The target was a pyridoxamine 5'-phosphate oxidase family protein from bacteria.

Target sequence: MAEFFDKIEDKHQRFIEEQPMFFIATACADGRVNLSPKGMDTFKVLSPNRFVYLDLTGSGNETAAHIKKDGRVTVMFNSYTRNPLILRLYGQGHVIRPGHLEFDELSSNFIERSGTRQFISVDVESVQTSCGYAVPLMEISGERDTLEKWATTKGKDGLKEYKKIKNSQSIDGFDTGLNDE

Starting nanobody, numbered sequentially rather than by an antibody scheme: DVQLVESGGGLVQAGGSLRVSCAASGRTLDNFAMGWFRQAPGKEREFVAAISYSSGSTYYADSVKGRFTISRDSAKNTVYLQMNSLKPEDTAVYYCAAALTSLVFRLRQASSYDYWGQGTQVTVSS

Structure prediction before any mutation:
Amino acid sequence: MAEFFDKIEDKHQRFIEEQPMFFIATACADGRVNLSPKGMDTFKVLSPNRFVYLDLTGSGNETAAHIKKDGRVTVMFNSYTRNPLILRLYGQGHVIRPGHLEFDELSSNFIERSGTRQFISVDVESVQTSCGYAVPLMEISGERDTLEKWATTKGKDGLKEYKKIKNSQSIDGFDTGLNDE
Amino acid sequence: DVQLVESGGGLVQAGGSLRVSCAASGRTLDNFAMGWFRQAPGKEREFVAAISYSSGSTYYADSVKGRFTISRDSAKNTVYLQMNSLKPEDTAVYYCAAALTSLVFRLRQASSYDYWGQGTQVTVSS
Repeated sequence: MAEFFDKIEDKHQRFIEEQPMFFIATACADGRVNLSPKGMDTFKVLSPNRFVYLDLTGSGNETAAHIKKDGRVTVMFNSYTRNPLILRLYGQGHVIRPGHLEFDELSSNFIERSGTRQFISVDVESVQTSCGYAVPLMEISGERDTLEKWATTKGKDGLKEYKKIKNSQSIDGFDTGLNDE
Repeated sequence: DVQLVESGGGLVQAGGSLRVSCAASGRTLDNFAMGWFRQAPGKEREFVAAISYSSGSTYYADSVKGRFTISRDSAKNTVYLQMNSLKPEDTAVYYCAAALTSLVFRLRQASSYDYWGQGTQVTVSS
């Protein structure tokens, strides 16, 4: 049975803290739907109606393009343990990059990472819980350090060049806003 | 840029109680998960207890569950470990630690903590 809430309540926040990963989905009227898995301790609830995640440099930048063009964001967490639950957060996204007023403050909430690209801040409009009875049981066996090592090897200048070449447009050709002034 | 200082250790008889404290300076603890670890002579440092930064949820090692309580006083920028029903095997140096992690499974791992205190000795006599 689905249940809806106006805000992230304490029980939702406890559940979020238990999950090693989450999924983010975005879309526009045109183009493909984006779905991305996220891990590495990048999610923080800032208030009952606002969360942020640290968006590390990666091969794509679809979320930023969709936020610029549309703004809708869905984040999903699901249980892998014997207590089933699916949690969905719906809201409007905003991209926060170096030079924005909030960037340094948000950065203080996260472990420092060389691959930091931007933050995705979401104003939460609706929270949904549902059963998740079909999701299998799983146990985390470890965390990867591959992305952090990759970013370290690239270095500051290499990451700047990589973002310019690979992260300026979505796979549908939509502007990500990475070079906006 | 956080400094942590433990206090309140000492000698206590088995079955007794003791409270150790961890005072922080430099930054408020409101944005940190906090943990207590302990290390007995000749042993590896082991997880004792943790409190999450956001929900205030608490987590304990099985060996101390029901006997120890971690708590936070934001006004004093201090974390406490109340230790009841102490046993000789609880004898150790107790370390306070702080981390920016929001993930529960990381709270049990010493490698997840960014700042550490110097430790305070707790000795439980039989």

Every structure and binding effect described here was computed, and none was measured.

Predicted engagement of the target by the S54T variant persisted essentially unchanged. Ser54, in the binder's CDR2, had hydrogen-bonded to Gln13 and Glu17 on a target helix, whereas threonine only rested against Gln13. Farther off, binder Arg27 lost its bond to target Ser108, and binder Leu100 lost contact with target Lys44 and Phe110. The contacts did not explain why these losses cost so little. The starting design remained the incumbent.

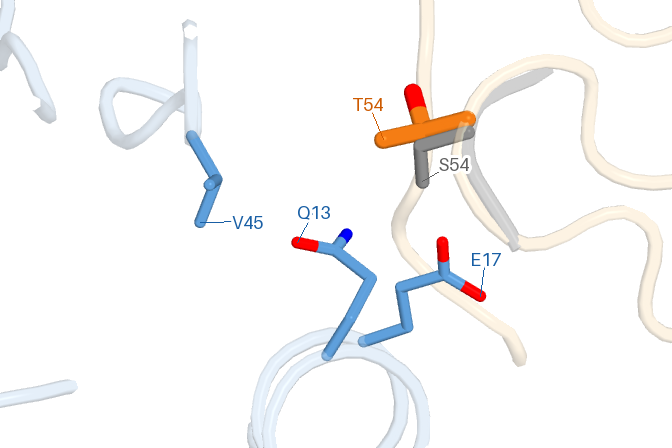
S54T near target Gln13, Glu17 and Val45, with the old side chain in gray, the new one in orange and target residues in blue. Dashes in these pictures mark polar contacts in a single prediction; the text follows the consensus of the predictions, so the two can differ.

T101R, in CDR3, seemed to hurt predicted binding. The binder's Thr101 had hydrogen-bonded to Asp41 in a target loop, and although arginine could in principle pair with that carboxylate, it could not be placed with confidence. The position probably suited a short polar group better than a long charged one, and threonine stayed.

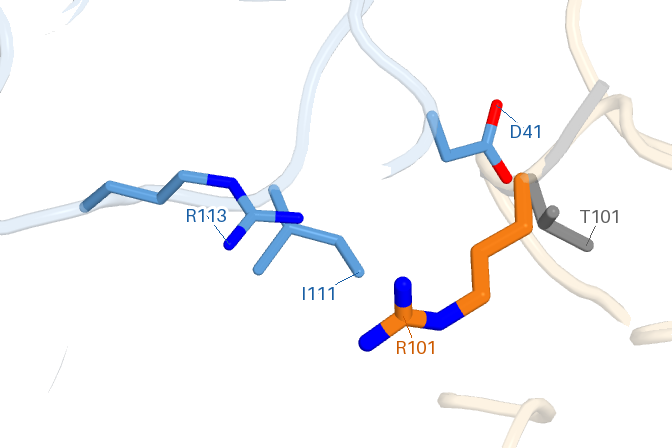
T101R with target Asp41, Ile111 and Arg113.

With S112Y, the modelled complex stayed about as stable as before. Ser112 in the binder's CDR3 had made no consistent contact, while the longer tyrosine reached target Glu143 and formed a hydrogen bond. An exposed bond of that kind may do little more than replace one to water, which would account for the neutral result. The substitution was not kept.

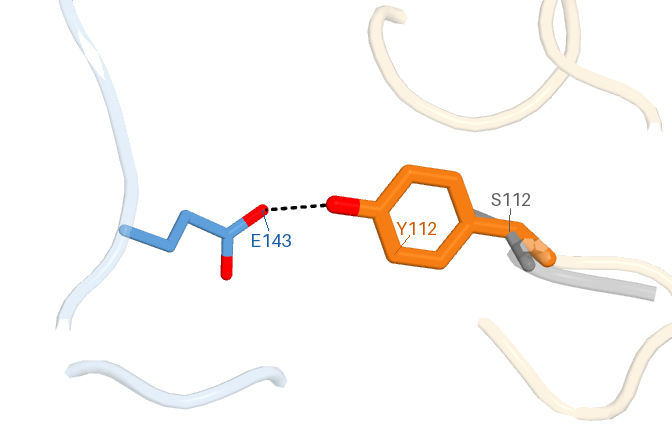
S112Y beside target Glu143.

In mutant V104L, predicted target binding was preserved. Val104 in the binder's CDR3 had lain against target Glu17 and shared a main-chain hydrogen bond with it. Leucine retained both interactions and extended the packing to target Glu18. The backbone bond, available to either residue, may have mattered more than the extra carbon, and the incumbent kept valine.

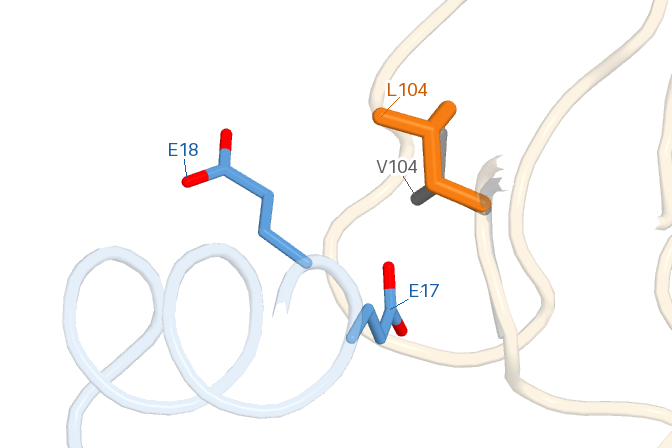
V104L alongside target Glu17 and Glu18.

Computed engagement by the S52W variant held at about the incumbent's level. The hydroxyl of binder Ser52, in CDR2, had bonded to target Glu17, which the indole merely grazed. Binder Ser54 and Ser55 also lost their hydrogen bonds to that glutamate. Nothing in the contacts showed what made up for this loss of polar interactions, and the candidate was set aside.

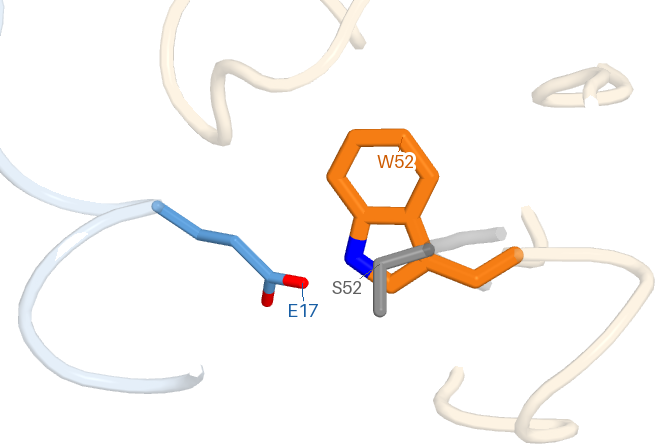
S52W next to target Glu17.

F105W appeared to help predicted binding. Phe105, in the binder's CDR3, had lain against target Pro20, Ile140 and Glu143, whereas tryptophan settled on Gln19 and Pro20, in the loop just past the helix bearing Glu17. The broader, somewhat more polar indole may have matched this partly polar surface better than a phenyl ring did. This candidate became the incumbent.

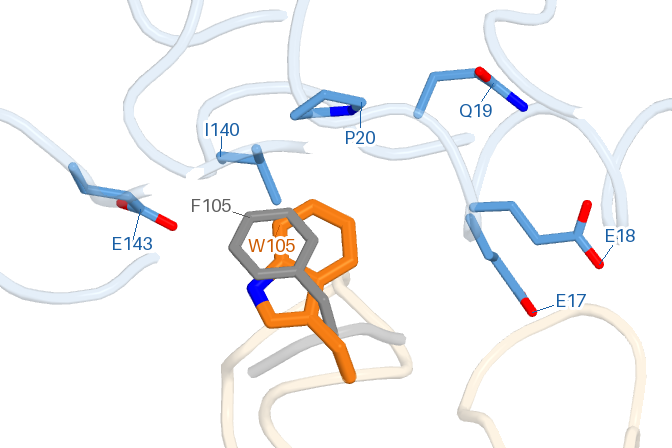
F105W among target Glu17, Glu18, Gln19, Pro20, Ile140 and Glu143.

Owing to S54R, the complex was predicted to strengthen. In the incumbent, binder Ser54 had bonded to target Gln13 and, through its backbone, to Glu17. Arginine instead stretched along target Gln13, Val45 and Ser47 and hydrogen-bonded to the main chain of Leu46. Binder Tyr53 also gained a bond to target Gln13, while binder Ser102 lost one to target Lys44. The likely advantage was reach, since neither serine nor threonine had engaged that strand. S54R was carried forward with F105W.

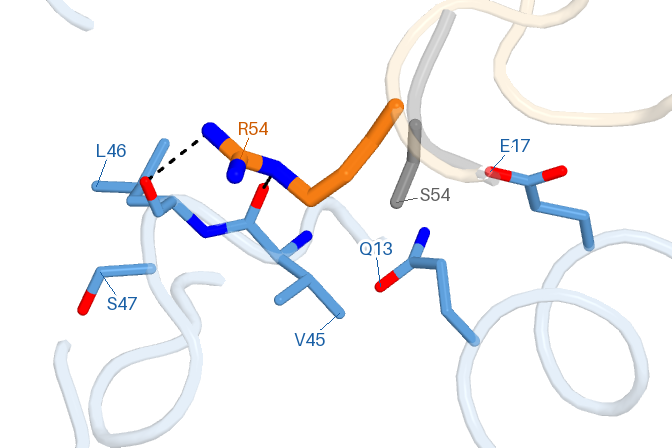
S54R with target Gln13, Glu17, Val45, Leu46 and Ser47.

In mutant Y53K, predicted target binding was greatly diminished. The binder's Tyr53, in CDR2, had bridged the target's helix and strand, with its ring against Glu17 and Lys44 and hydrogen bonds to Gln13 and the Val45 backbone. Lysine found no well-defined position. A flexible chain presumably could not replace the flat ring, and a positive charge near target Lys44 may have added to the cost. Tyrosine was retained.

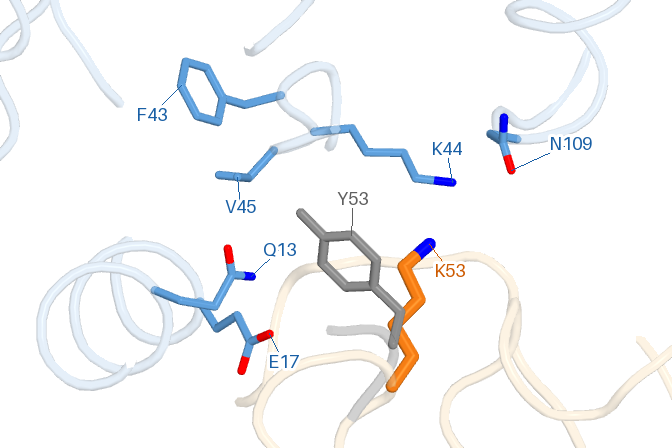
Y53K amid target Gln13, Glu17, Phe43, Lys44, Val45 and Asn109.

Modelled engagement of the target by the R27S variant waned. From CDR1, binder Arg27 had leaned on target Ser108 and hydrogen-bonded to its backbone and to neighbouring Asn109. Serine made no lasting contact, most likely because it was too short to span the gap to that helical segment. The incumbent kept its arginine.

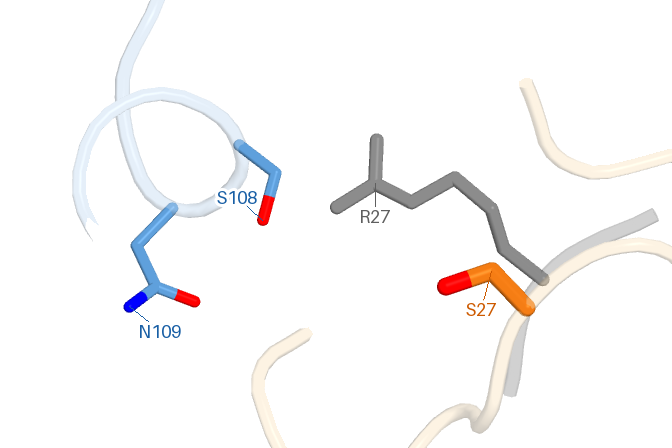
R27S opposite target Ser108 and Asn109.

L100S seemed to hurt predicted binding badly. Leu100 in the binder's CDR3 had nestled against target Asn109, Phe110 and Ile111 while its backbone bonded to target Lys44. Serine could not be reliably positioned. Although it had the same backbone groups to offer, it lacked the nonpolar bulk that probably seated this part of the loop on the target. Leucine stayed.

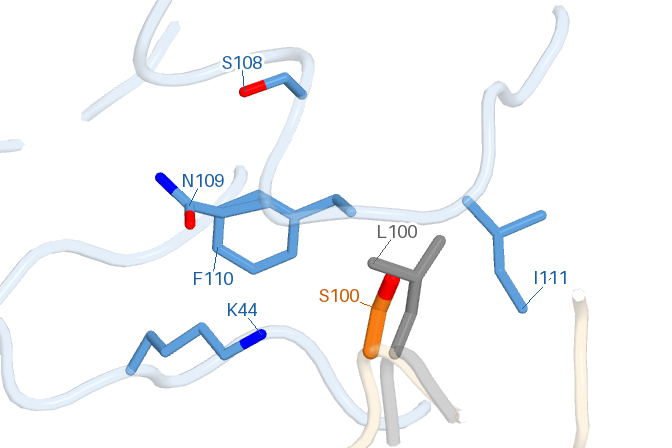
L100S with target Lys44, Ser108, Asn109, Phe110 and Ile111.

Owing to Y53R, the computed complex weakened sharply. As with lysine, no dependable placement emerged to succeed the contacts of binder Tyr53 with target Gln13, Glu17, Lys44 and Val45. A guanidinium group is planar and donates hydrogen bonds, but on a flexible, charged side chain those properties were apparently no substitute for a neutral phenol. The candidate was dropped.

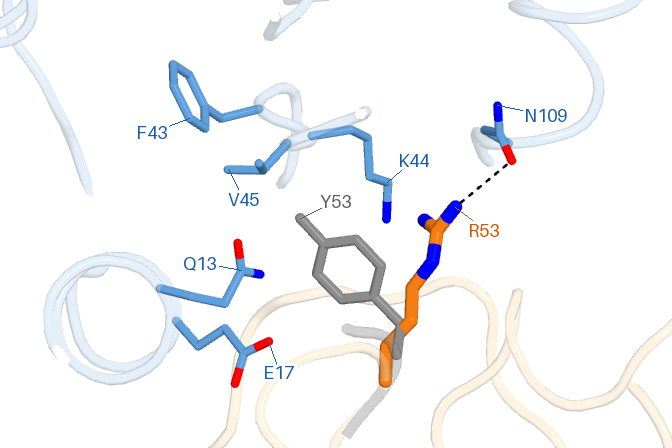
Y53R surrounded by target Gln13, Glu17, Phe43, Lys44, Val45 and Asn109.

Mutant R54Q showed greatly diminished predicted binding. Glutamine still touched target Gln13 but gave up the arginine's contacts with Val45, Leu46 and Ser47. Binder Tyr53 also lost its hold on target Gln13 and Glu17, and binder Asn31 its backbone bond to target Lys44, although binder Arg106 gained packing against target Asp41. This suggested that Arg54 both gripped the strand and steadied its neighbour in CDR2, and it remained in the incumbent.

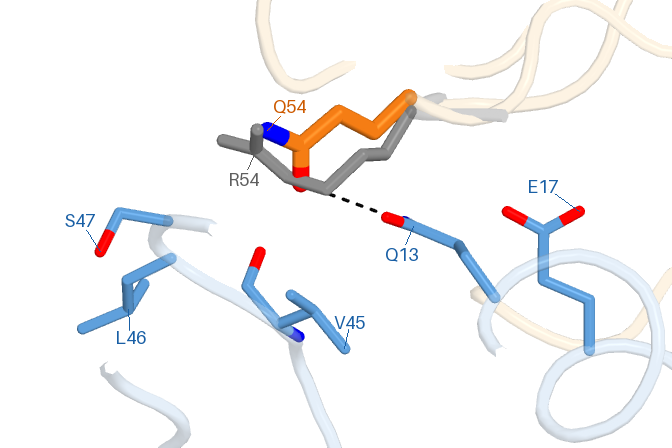
R54Q near target Gln13, Glu17, Val45, Leu46 and Ser47.

Engagement by the S102H variant was predicted to wane. Ser102, in the binder's CDR3, had bonded through its backbone to target Asp41 and through its hydroxyl to the main chain of target Phe43. Histidine kept equivalent bonds, added a side-chain bond to Asp41 and pressed against both residues, and binder Arg106 also gained packing against Asp41. These richer contacts did not explain the decline, though crowding or the cost of burying an imidazole might have. Serine was kept.

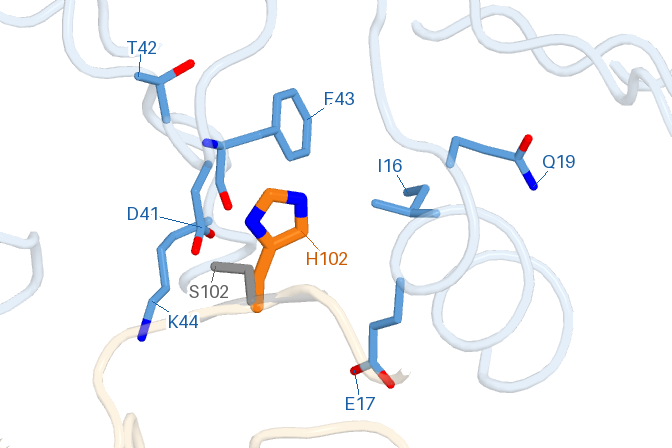
S102H among target Ile16, Glu17, Gln19, Asp41, Thr42, Phe43 and Lys44.

D114Q seemed to help binding in the prediction. Asp114, late in the binder's CDR3, had no persistent contact with the target, and glutamine only brushed target Ile111. So light a touch hardly explained the gain, though removing a negative charge near a hydrophobic side chain, on a rather acidic face of the target, may have contributed. D114Q joined S54R and F105W in the incumbent.

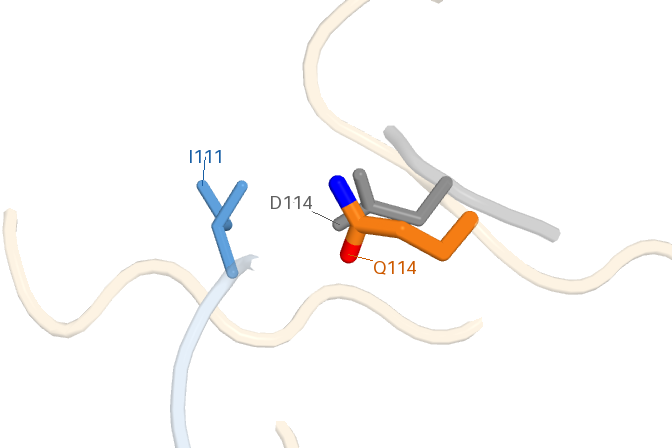
D114Q beside target Ile111.

Owing to W105R, the modelled complex strengthened. The binder's Trp105, which by then rested only on target Pro20, gave way to an arginine that formed a salt bridge with target Glu143. An aromatic ring was therefore not required here. Tryptophan and arginine had each improved on their predecessor through different contacts, which suggested room for a large side chain and a preference for one complementing the nearby acid. Arg105 was carried forward.

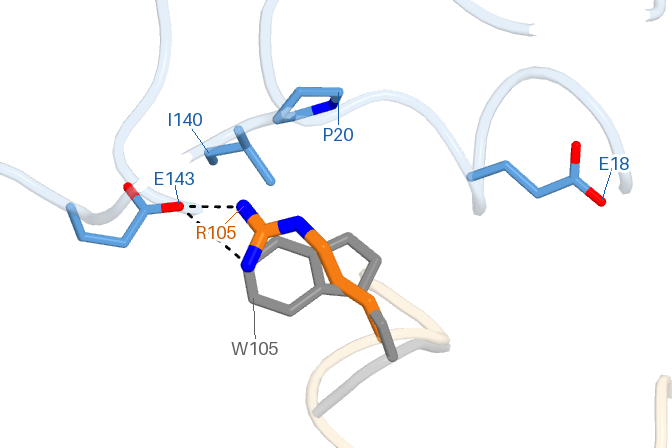
W105R with target Glu18, Pro20, Ile140 and Glu143.

In mutant S55A, expected target binding was diminished. Ser55 in the binder's CDR2 had sat against target Gln13 and Arg14 and held Glu17 through both its hydroxyl and its backbone. Alanine lay against target Asp10 and Gln13 and made neither bond. Binder Arg54 also came away from Gln13, and binder Tyr53 now bonded to that residue through its backbone instead of its side chain. The serine hydroxyl probably helped keep CDR2 aligned on the helix, and it was retained.

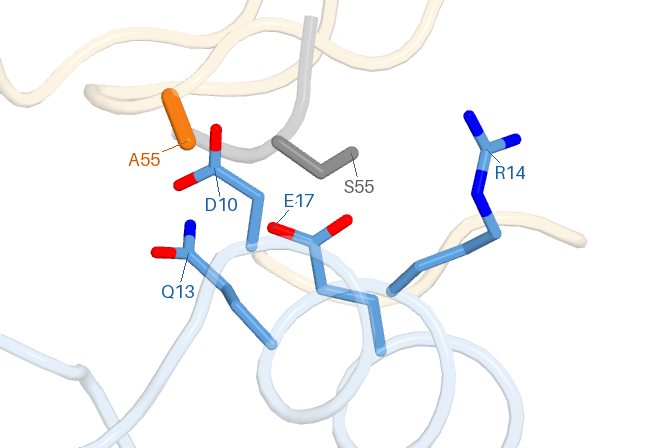
S55A alongside target Asp10, Gln13, Arg14 and Glu17.

Predicted engagement of the target by the Y53E variant fell steeply. Glutamate stayed against target Lys44 and formed a salt bridge with it, but lost the tyrosine's contacts with target Gln13, Glu17 and Val45. Binder Ser102 gained a bond to Lys44, while binder Asn31 lost contact with target Lys44 and Asn109, and binder Ser55 with Gln13. Since either charge had fared poorly at this position, loss of the phenol ring was the likeliest common cause. The incumbent stood.

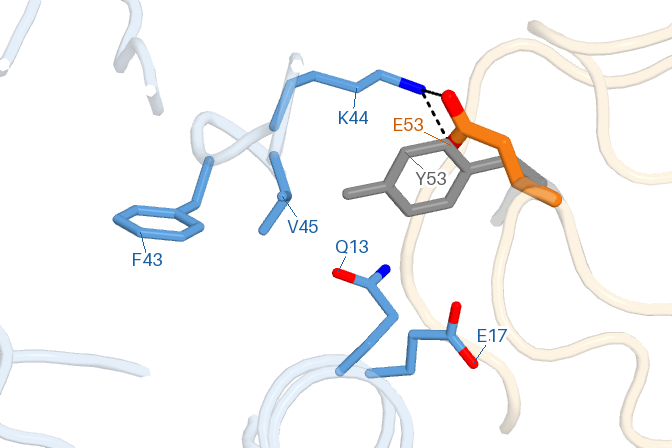
Y53E amid target Gln13, Glu17, Phe43, Lys44 and Val45.

The best design overall was S54R/F105R/D114Q, which had a confidently modelled interface and was predicted to bind far better than the starting nanobody.

Final sequence: DVQLVESGGGLVQAGGSLRVSCAASGRTLDNFAMGWFRQAPGKEREFVAAISYRSGSTYYADSVKGRFTISRDSAKNTVYLQMNSLKPEDTAVYYCAAALTSLVRRLRQASSYQYWGQGTQVTVSS

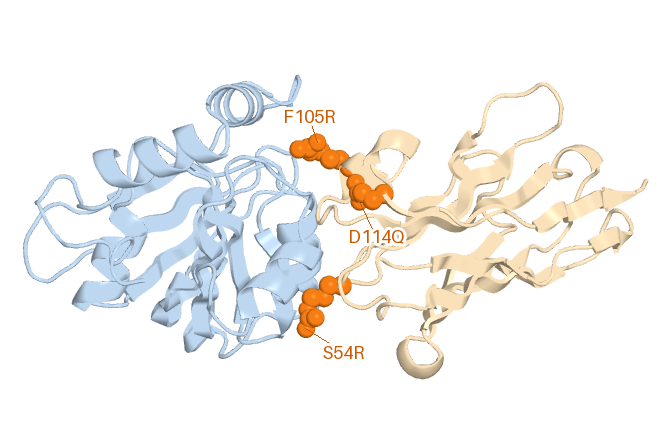
The whole final complex, with the target in pale blue, the binder in pale orange and the side chains of S54R/F105R/D114Q as orange spheres.

Against this target, the predictions favored a CDR2 that joined the helix carrying Gln13 and Glu17 to the strand running from Lys44 to Ser47. That called for tyrosine at binder position 53, a long arginine at 54 to reach the target's Leu46 backbone, and a serine at 55 to bond with target Glu17. On the target's Ser108 to Ile111 stretch, they favored the reach of binder Arg27, the hydrophobic bulk of Leu100, and neutral glutamine over aspartate at 114. Around target Asp41, small hydroxyl-bearing residues at binder positions 101 and 102 were preferred, with Arg106 supplying a salt bridge whose importance went untested. At binder position 105, an arginine paired with target Glu143 did best.

The changes to avoid, by these predictions, were a charged residue at binder position 53, shortening Arg27, Arg54 or Leu100, removing the hydroxyl at 55, and adding bulk at 101 or 102. Larger residues at 52, 104 and 112 were tolerated without benefit. An added contact was not by itself a sign of better predicted binding, least of all when it came at the expense of the tyrosine spanning helix and strand.